# A nanobody against a bacterial cyclophilin-like domain-containing protein

Target sequence: MKILLKTASTTLAATLLDTPTARDLFAQLPLTLDLNDYAGTEKIAYLPRKLTTHDAPAGSDPELGSVAYYAPWGNLALFYKDFGYSRGLILLGSIEGDAIATLARLPNGKLTLERAGSPSDRSEPDCLGAE

Starting nanobody, numbered sequentially along the chain: QVQLQESGGGLVQAGDSLRLSCAASGRTSSIFVMGWFRQAPGKEREFVAGIISENGRTHYADFVKGRFTISRDNVKNTVYLQMNSLKPEDTAVYYCAAAEDALDATDPDEYDYWGQGTQVTVSS

Predicted starting complex, target first:
């Protein structure tokens, strides 16, 4: 699953894992969220609702460029520095390409998440069983 | 078993500051998150701010932005809520709470231990 992360000045791409938590995020897209920097290690954005933690591990150790969900506070986390193992942190995927410096410099403000390859008219109806 | 004791409440005027303290005792190594909640008359208890024990990550309710700061003194096992620019609508009983595990740390139903509360009254 591929997504785009759009700000006023920048578009980044990310590849999501095929996990229940990542699929739950993907199903909600598009979303417009408020992006903020946390502790100089990651960018965060709070989701409008909690994601499923079904089959998720108790925690994870994010790497540079990781896209994660922090269950206790209900936020996305986009890591641009190595931070270490955190309980409640669920990896969702990673930012594509060599974009760590770009991620680190993103300003606070609006972040739009959308499915990649998803122009304004991409939502094809697939209701074959509508009887 | 964990015991929580709040202090620092009182009567202040709009625009004033207060600092609440919550001292934790007992089996404090089992605490995953500590939070502040508040309850005004006729309202449900609502999340104010929280801090994760292992990594110090904080979160604030939307109504708090920029006015309150949660912090922790690891030596004293004490969590603080610095409340600046207080408004009459901040009038409530403020509760300290702790949880050994929380999938949603803004939900009061996920907290295992509660203090008795401290009254904050902000006059206009």

All structures and binding outcomes here are computed predictions rather than measurements.

## p.Ile51Leu + p.Glu54Tyr

On this prediction, the pair would make binding much weaker. In the parent's CDR2, Ile51 grazes target Trp73 and Glu54 hydrogen-bonds to the backbone of target Arg87. The variant has no reliable pose, leaving the cause unclear.

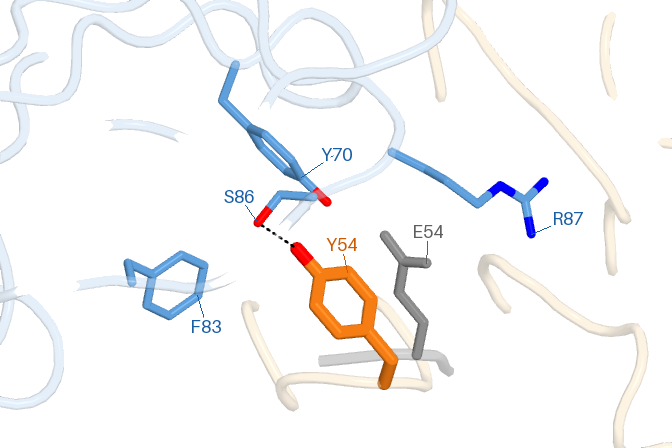
Binder p.Glu54Tyr near target Tyr70, Phe83, Ser86 and Arg87, with the old side chain gray, the new one orange and the target blue. In every panel, a dashed line is a polar contact in that particular model; only those that persist from model to model count as bonds in the text.

## p.Ile52Leu + p.Ala102Lys

This binder is predicted to interact far more weakly than the parent. Ile52 in CDR2 rests against target Tyr70, Pro72 and Trp73, while Ala102 in CDR3 brushes that proline. Leucine's different branching may fit poorly, but no dependable pose emerges.

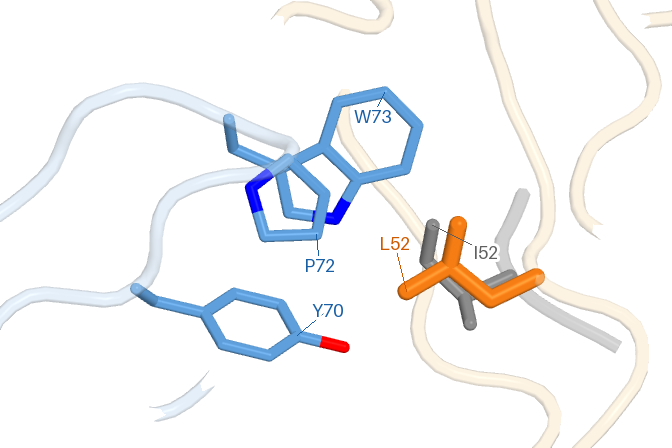
Binder p.Ile52Leu beside target Tyr70, Pro72 and Trp73.

## p.Leu103Gly + p.Ala105Val

These CDR3 replacements are predicted to be highly detrimental. The parent's Leu103 hardly meets the target, whereas Ala105 lies against target Pro72 and Trp73 and shares a backbone hydrogen bond with the proline. Valine could crowd that spot, or glycine loosen the loop; the pose is too uncertain to tell.

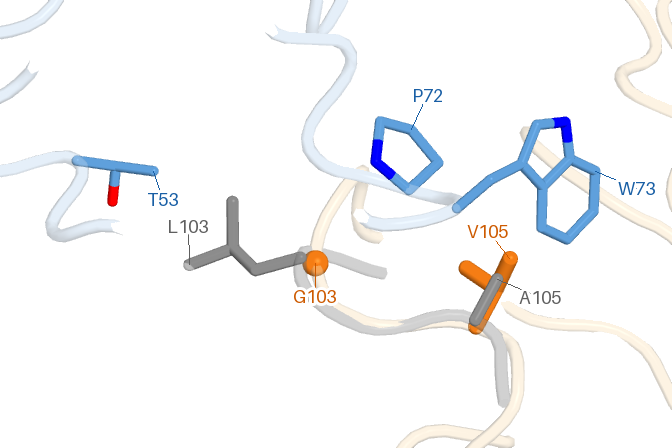
Binder p.Ala105Val and p.Leu103Gly near target Thr53, Pro72 and Trp73.

## p.Phe32Met + p.Leu103Tyr

The computed annotation is affinity-reducing. In CDR1, Phe32 touches target Pro72 and Arg87, but methionine keeps only the proline, suggesting that a flat ring suits the arginine better. Tyr103 is as peripheral as leucine was.

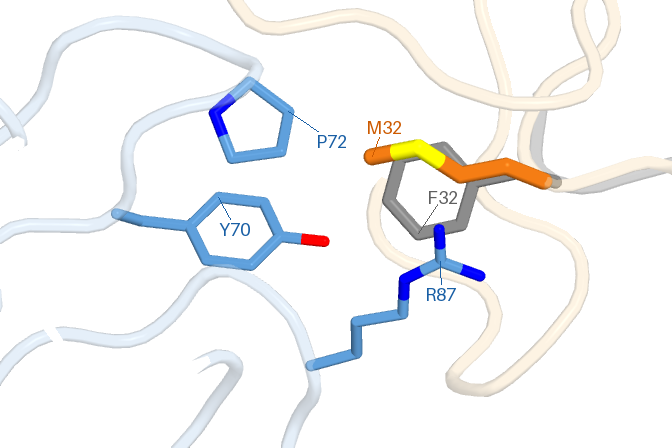
Binder p.Phe32Met near target Tyr70, Pro72 and Arg87.

## p.Gly50Ile + p.Glu54Arg

Predicted binding is severely impaired, with no credible pose. Gly50 in CDR2 skims target Trp73 and may have no room for a side chain. Arg54 also puts positive charge where glutamate bonded to target Arg87, so repulsion is another possibility.

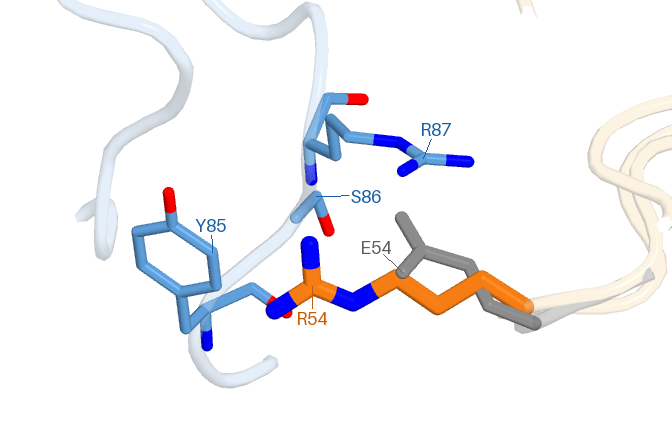
Binder p.Glu54Arg, laid onto the parent's pose, near target Tyr85, Ser86 and Arg87.

## p.Thr58Ile + p.Leu103Thr

This binder is expected to bind more avidly than the parent. Position 58 in CDR2 remains marginal, but Thr103 settles against target Thr53, which leucine only grazed. The shorter side chain may fit better, although neither replacement is isolated. Both carry forward into the new parent.

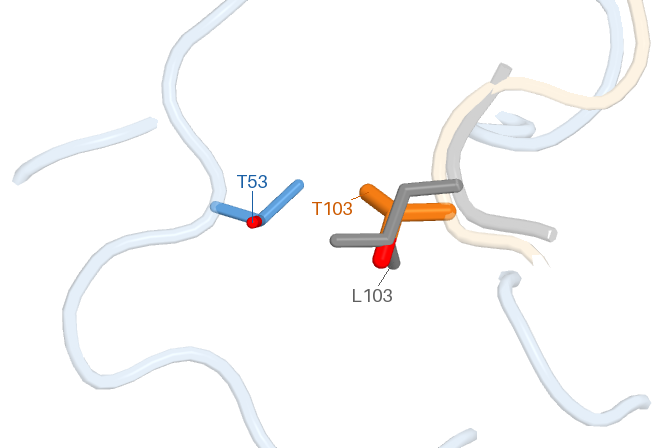
Binder p.Leu103Thr beside target Thr53.

## p.Phe32Tyr + p.Ile52Val

On this prediction, binding would be about the same. Tyr32 preserves the contacts with target Pro72 and Arg87 and adds a hydrogen bond to the arginine's backbone. Val52, branched like isoleucine, still meets target Tyr70 and Trp73. Both may be tolerated, or their effects may cancel. The parent stays.

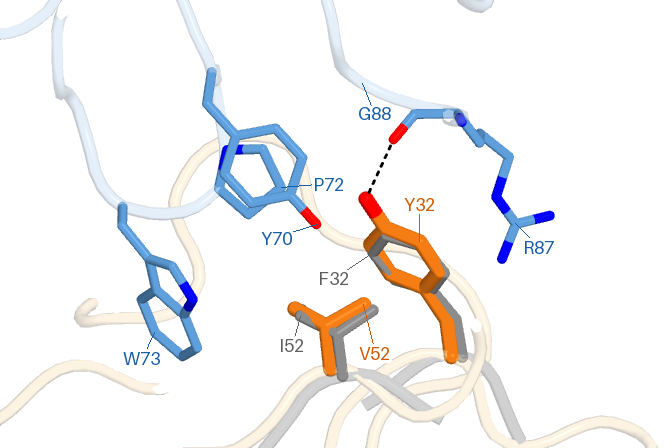
Binder p.Phe32Tyr and p.Ile52Val near target Tyr70, Pro72, Trp73 and Arg87.

## p.Arg57Asn + p.Asp101Tyr

The modelled interaction is weaker than the parent's. Arg57 in CDR2 lies against target Tyr38, Tyr70 and Phe83 and forms a salt bridge with target Glu42. The short, neutral asparagine hydrogen-bonds to target Tyr38 and Trp73 but loses the bridge and two of those rings.

In CDR3, Tyr101 gains packing against target Arg87. Elsewhere, binder Asn55, Glu100 and Thr103 lose contacts, while Ile58 gains a backbone hydrogen bond. The losses plausibly dominate.

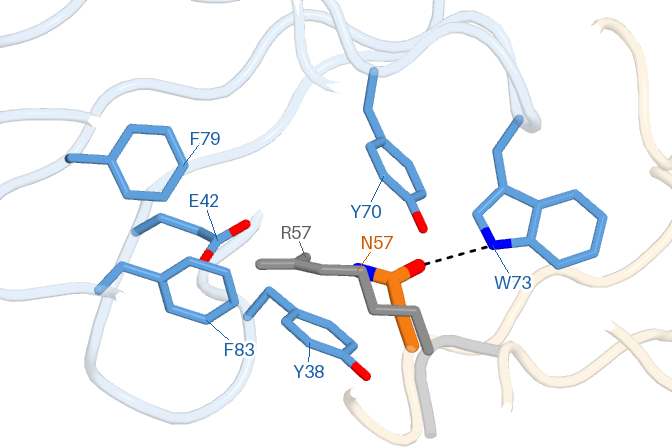
Binder p.Arg57Asn among target Tyr38, Glu42, Tyr70, Trp73 and Phe83.

## p.Ile58Thr + p.Thr103Asp

This pair is predicted to be detrimental. Thr58 gains a backbone hydrogen bond to target Tyr38, but Arg57 loses its own to target Trp73. Asp103 only brushes target Thr53, perhaps because it lacks threonine's methyl group.

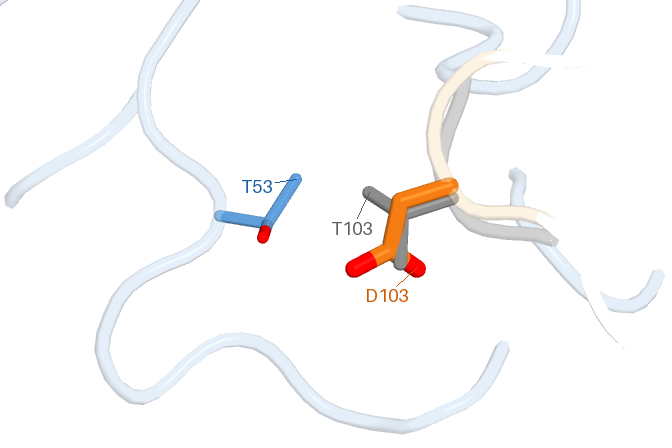
Binder p.Thr103Asp near target Thr53.

## p.Ile58Leu + p.Asp104Pro

The prediction marks these replacements as affinity-reducing. Leu58 remains peripheral. In CDR3, proline still touches target Lys50 but cannot reproduce the salt bridge that Asp104 makes with it. Its rigid backbone may also reshape the loop, since binder Thr103 shifts from target Thr53 to Ala71.

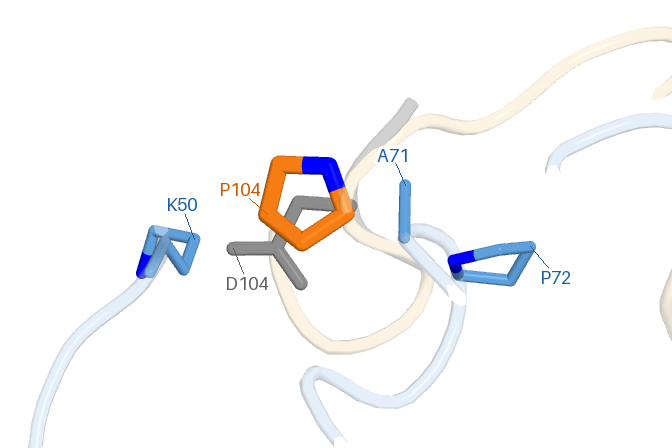
Binder p.Asp104Pro near target Lys50, Ala71 and Pro72.

## p.Gly56Asp + p.Asp104Tyr

Predicted binding is improved. Tyr104 gives up the salt bridge but lies against target Lys50 and Thr53 and hydrogen-bonds to the backbone of target Leu51. A broad ring against lysine's hydrocarbon stem may be worth more than the charge pair.

In CDR2, Asp56 grazes target Tyr38 as glycine did, and Asn55 loses its hydrogen bond to target Tyr70. This design, with both replacements, becomes the parent.

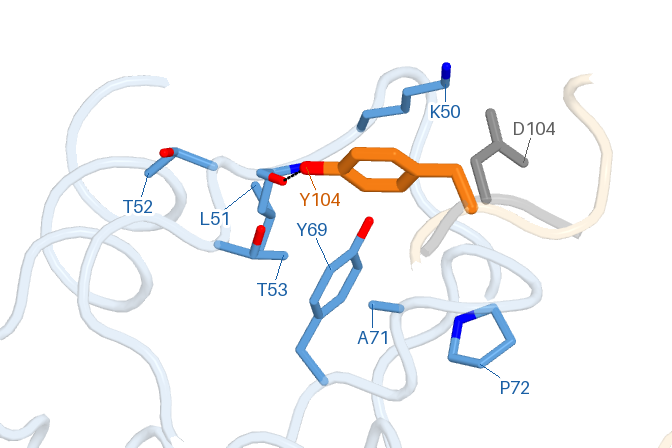
Binder p.Asp104Tyr beside target Lys50, Leu51 and Thr53.

## p.Thr103Leu + p.Tyr104Ser

This binder is expected to bind less avidly than the parent. Leu103 keeps contact with target Thr53. The small Ser104 still touches target Lys50 but loses Thr53 and the bond to Leu51, making the missing ring the likelier cause.

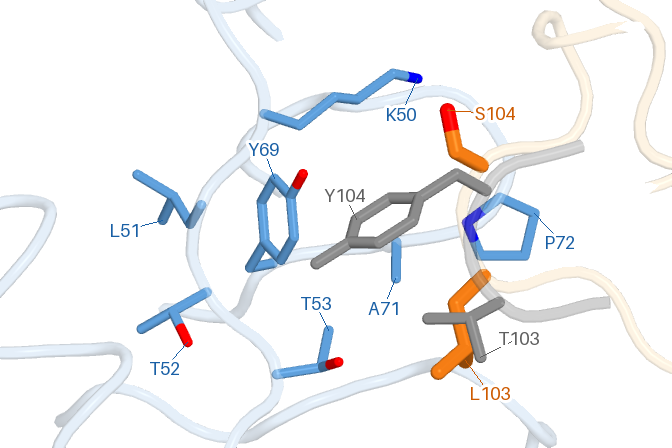
Binder p.Tyr104Ser and p.Thr103Leu near target Lys50, Leu51 and Thr53.

## p.Asn55Ser + p.Thr103Glu

On this prediction, binding would weaken. Glu103 keeps its packing against target Thr53 and adds a hydrogen bond to it. Position 55 stays marginal, but neighboring Glu54 loses its bond to target Arg87. These contacts do not clearly explain the decline.

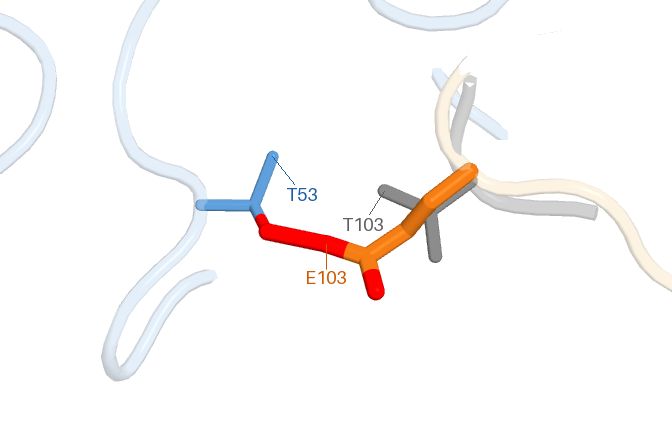
Binder p.Thr103Glu beside target Thr53.

## p.Ile58Thr + p.Tyr104Asp

The computed interaction is weaker than the parent's. Position 58 makes the same faint contacts as before. Asp104 restores the salt bridge with target Lys50 while giving up target Thr53 and Leu51, again suggesting that coverage matters more than charge here.

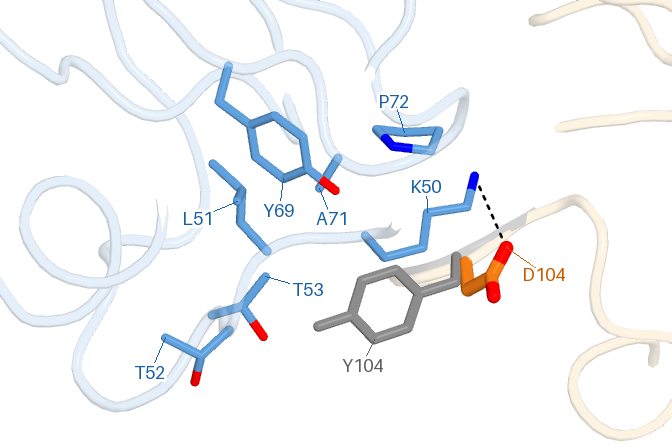
Binder p.Tyr104Asp near target Lys50, Leu51 and Thr53.

## p.Gly50Ile + p.Tyr104Gln

These replacements are predicted to be strongly detrimental, and no trustworthy pose results. Glutamine removes the ring from target Lys50, but serine and aspartate did so without losing the pose. Ile50 has now accompanied two such collapses, which points to crowding near target Trp73.

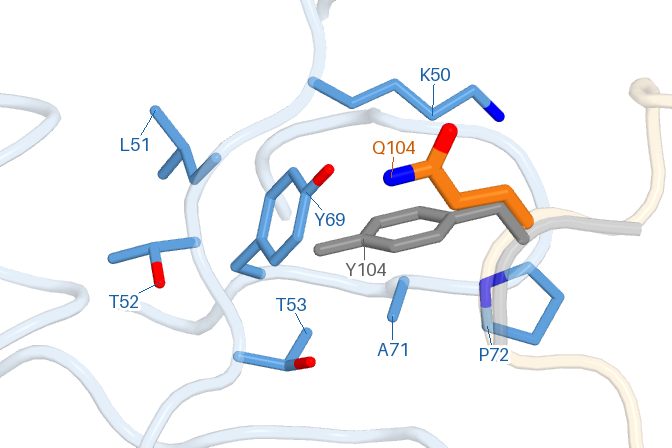
Binder p.Tyr104Gln near target Lys50, Leu51 and Thr53.

## p.Glu54Gly + p.Tyr104Phe

The computed annotation is roughly affinity-neutral. Phe104 lacks the hydroxyl and loses the bond to target Leu51, yet covers target Lys50, Thr53 and Ala71. Gly54 gives up the bond to target Arg87, while Asn55 regains its bond to target Tyr70. The ring appears to matter more than the hydroxyl. The parent is retained.

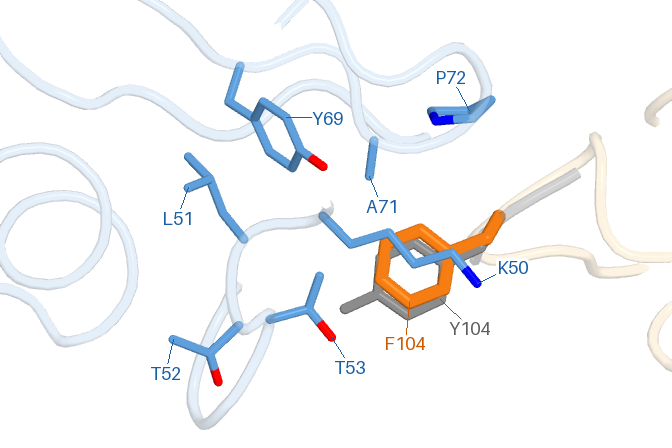
Binder p.Tyr104Phe beside target Lys50, Thr53 and Ala71.

## p.Ile52Leu + p.Arg57Ala

Modelled binding is greatly impaired. Ala57 loses arginine's salt bridge, aromatic packing and backbone hydrogen bond, merely brushing target Tyr38 and Trp73. That is the visible damage. Leu52 still meets target Tyr70 and Trp73, but its presence in an earlier steep decline means it may share the blame.

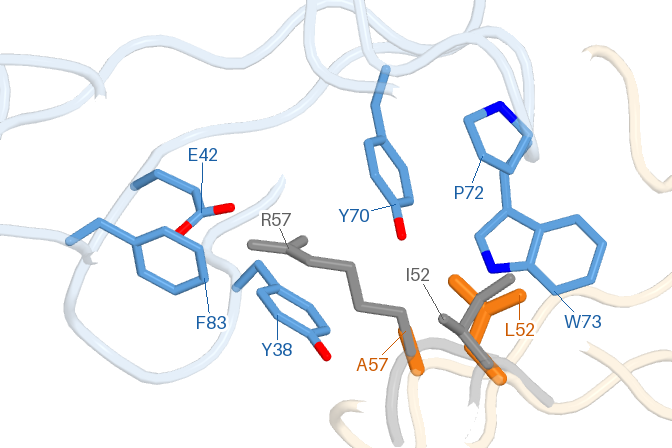
Binder p.Arg57Ala and p.Ile52Leu among target Tyr38, Glu42, Tyr70, Trp73 and Phe83.

## p.His59Leu + p.Asp101Tyr

This binder is predicted to bind less avidly than the parent. Leu59 in CDR2 touches target Tyr46 and Trp73, as histidine did. Tyr101 again leans on target Arg87 and Asn55 regains its hydrogen bond, but Tyr104 loses target Thr53. Both Tyr101 designs lose a contact with that threonine, hinting that the bulky ring disturbs CDR3.

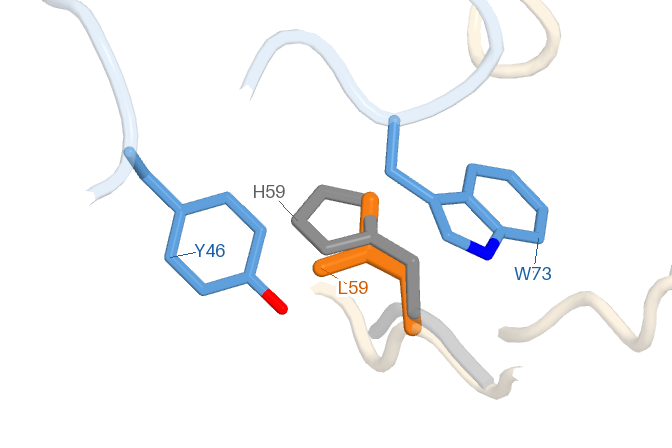
Binder p.His59Leu beside target Tyr46 and Trp73.

## What the predictions favor

The best design carries p.Gly56Asp + p.Thr58Ile + p.Leu103Thr + p.Asp104Tyr. Its modelled interface is confident, and it is predicted to bind far better than the starting nanobody.

Final sequence: QVQLQESGGGLVQAGDSLRLSCAASGRTSSIFVMGWFRQAPGKEREFVAGIISENDRIHYADFVKGRFTISRDNVKNTVYLQMNSLKPEDTAVYYCAAAEDATYATDPDEYDYWGQGTQVTVSS

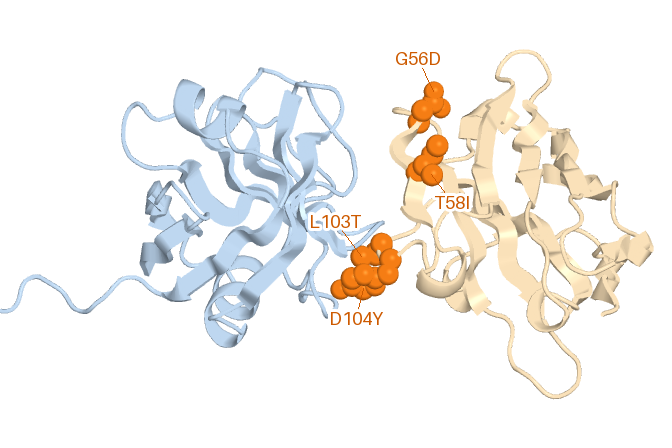
The final complex, with the target pale blue, the binder pale orange and side chains that differ from the start as orange spheres.

The interface centers on the target's Pro72–Trp73 loop, contacted by binder Phe32, Val33, Phe47, Ile52, His59, Ala105 and Thr106. Around it, the predictions favor keeping glycine at 50, isoleucine or perhaps valine at 52, histidine at 59 and a small alanine at 105. An aromatic ring at 32 spans target Pro72 and Arg87, and Arg57 supplies the length and positive charge to reach both the target's aromatic rings and its Glu42.

At the target's Lys50–Thr53 loop, the predictions favor tyrosine or phenylalanine at binder position 104, with threonine at 103. Asp56 and Ile58 accompany the gains but hardly touch the target, so their contributions remain uncertain.

Because every replacement comes paired with another, the cautions are inferences. The predictions argue against bulk at binder positions 50, 101 and 105, leucine at 52, tyrosine or arginine at 54, a shorter side chain at 57 and loss of the ring at 32 or 104.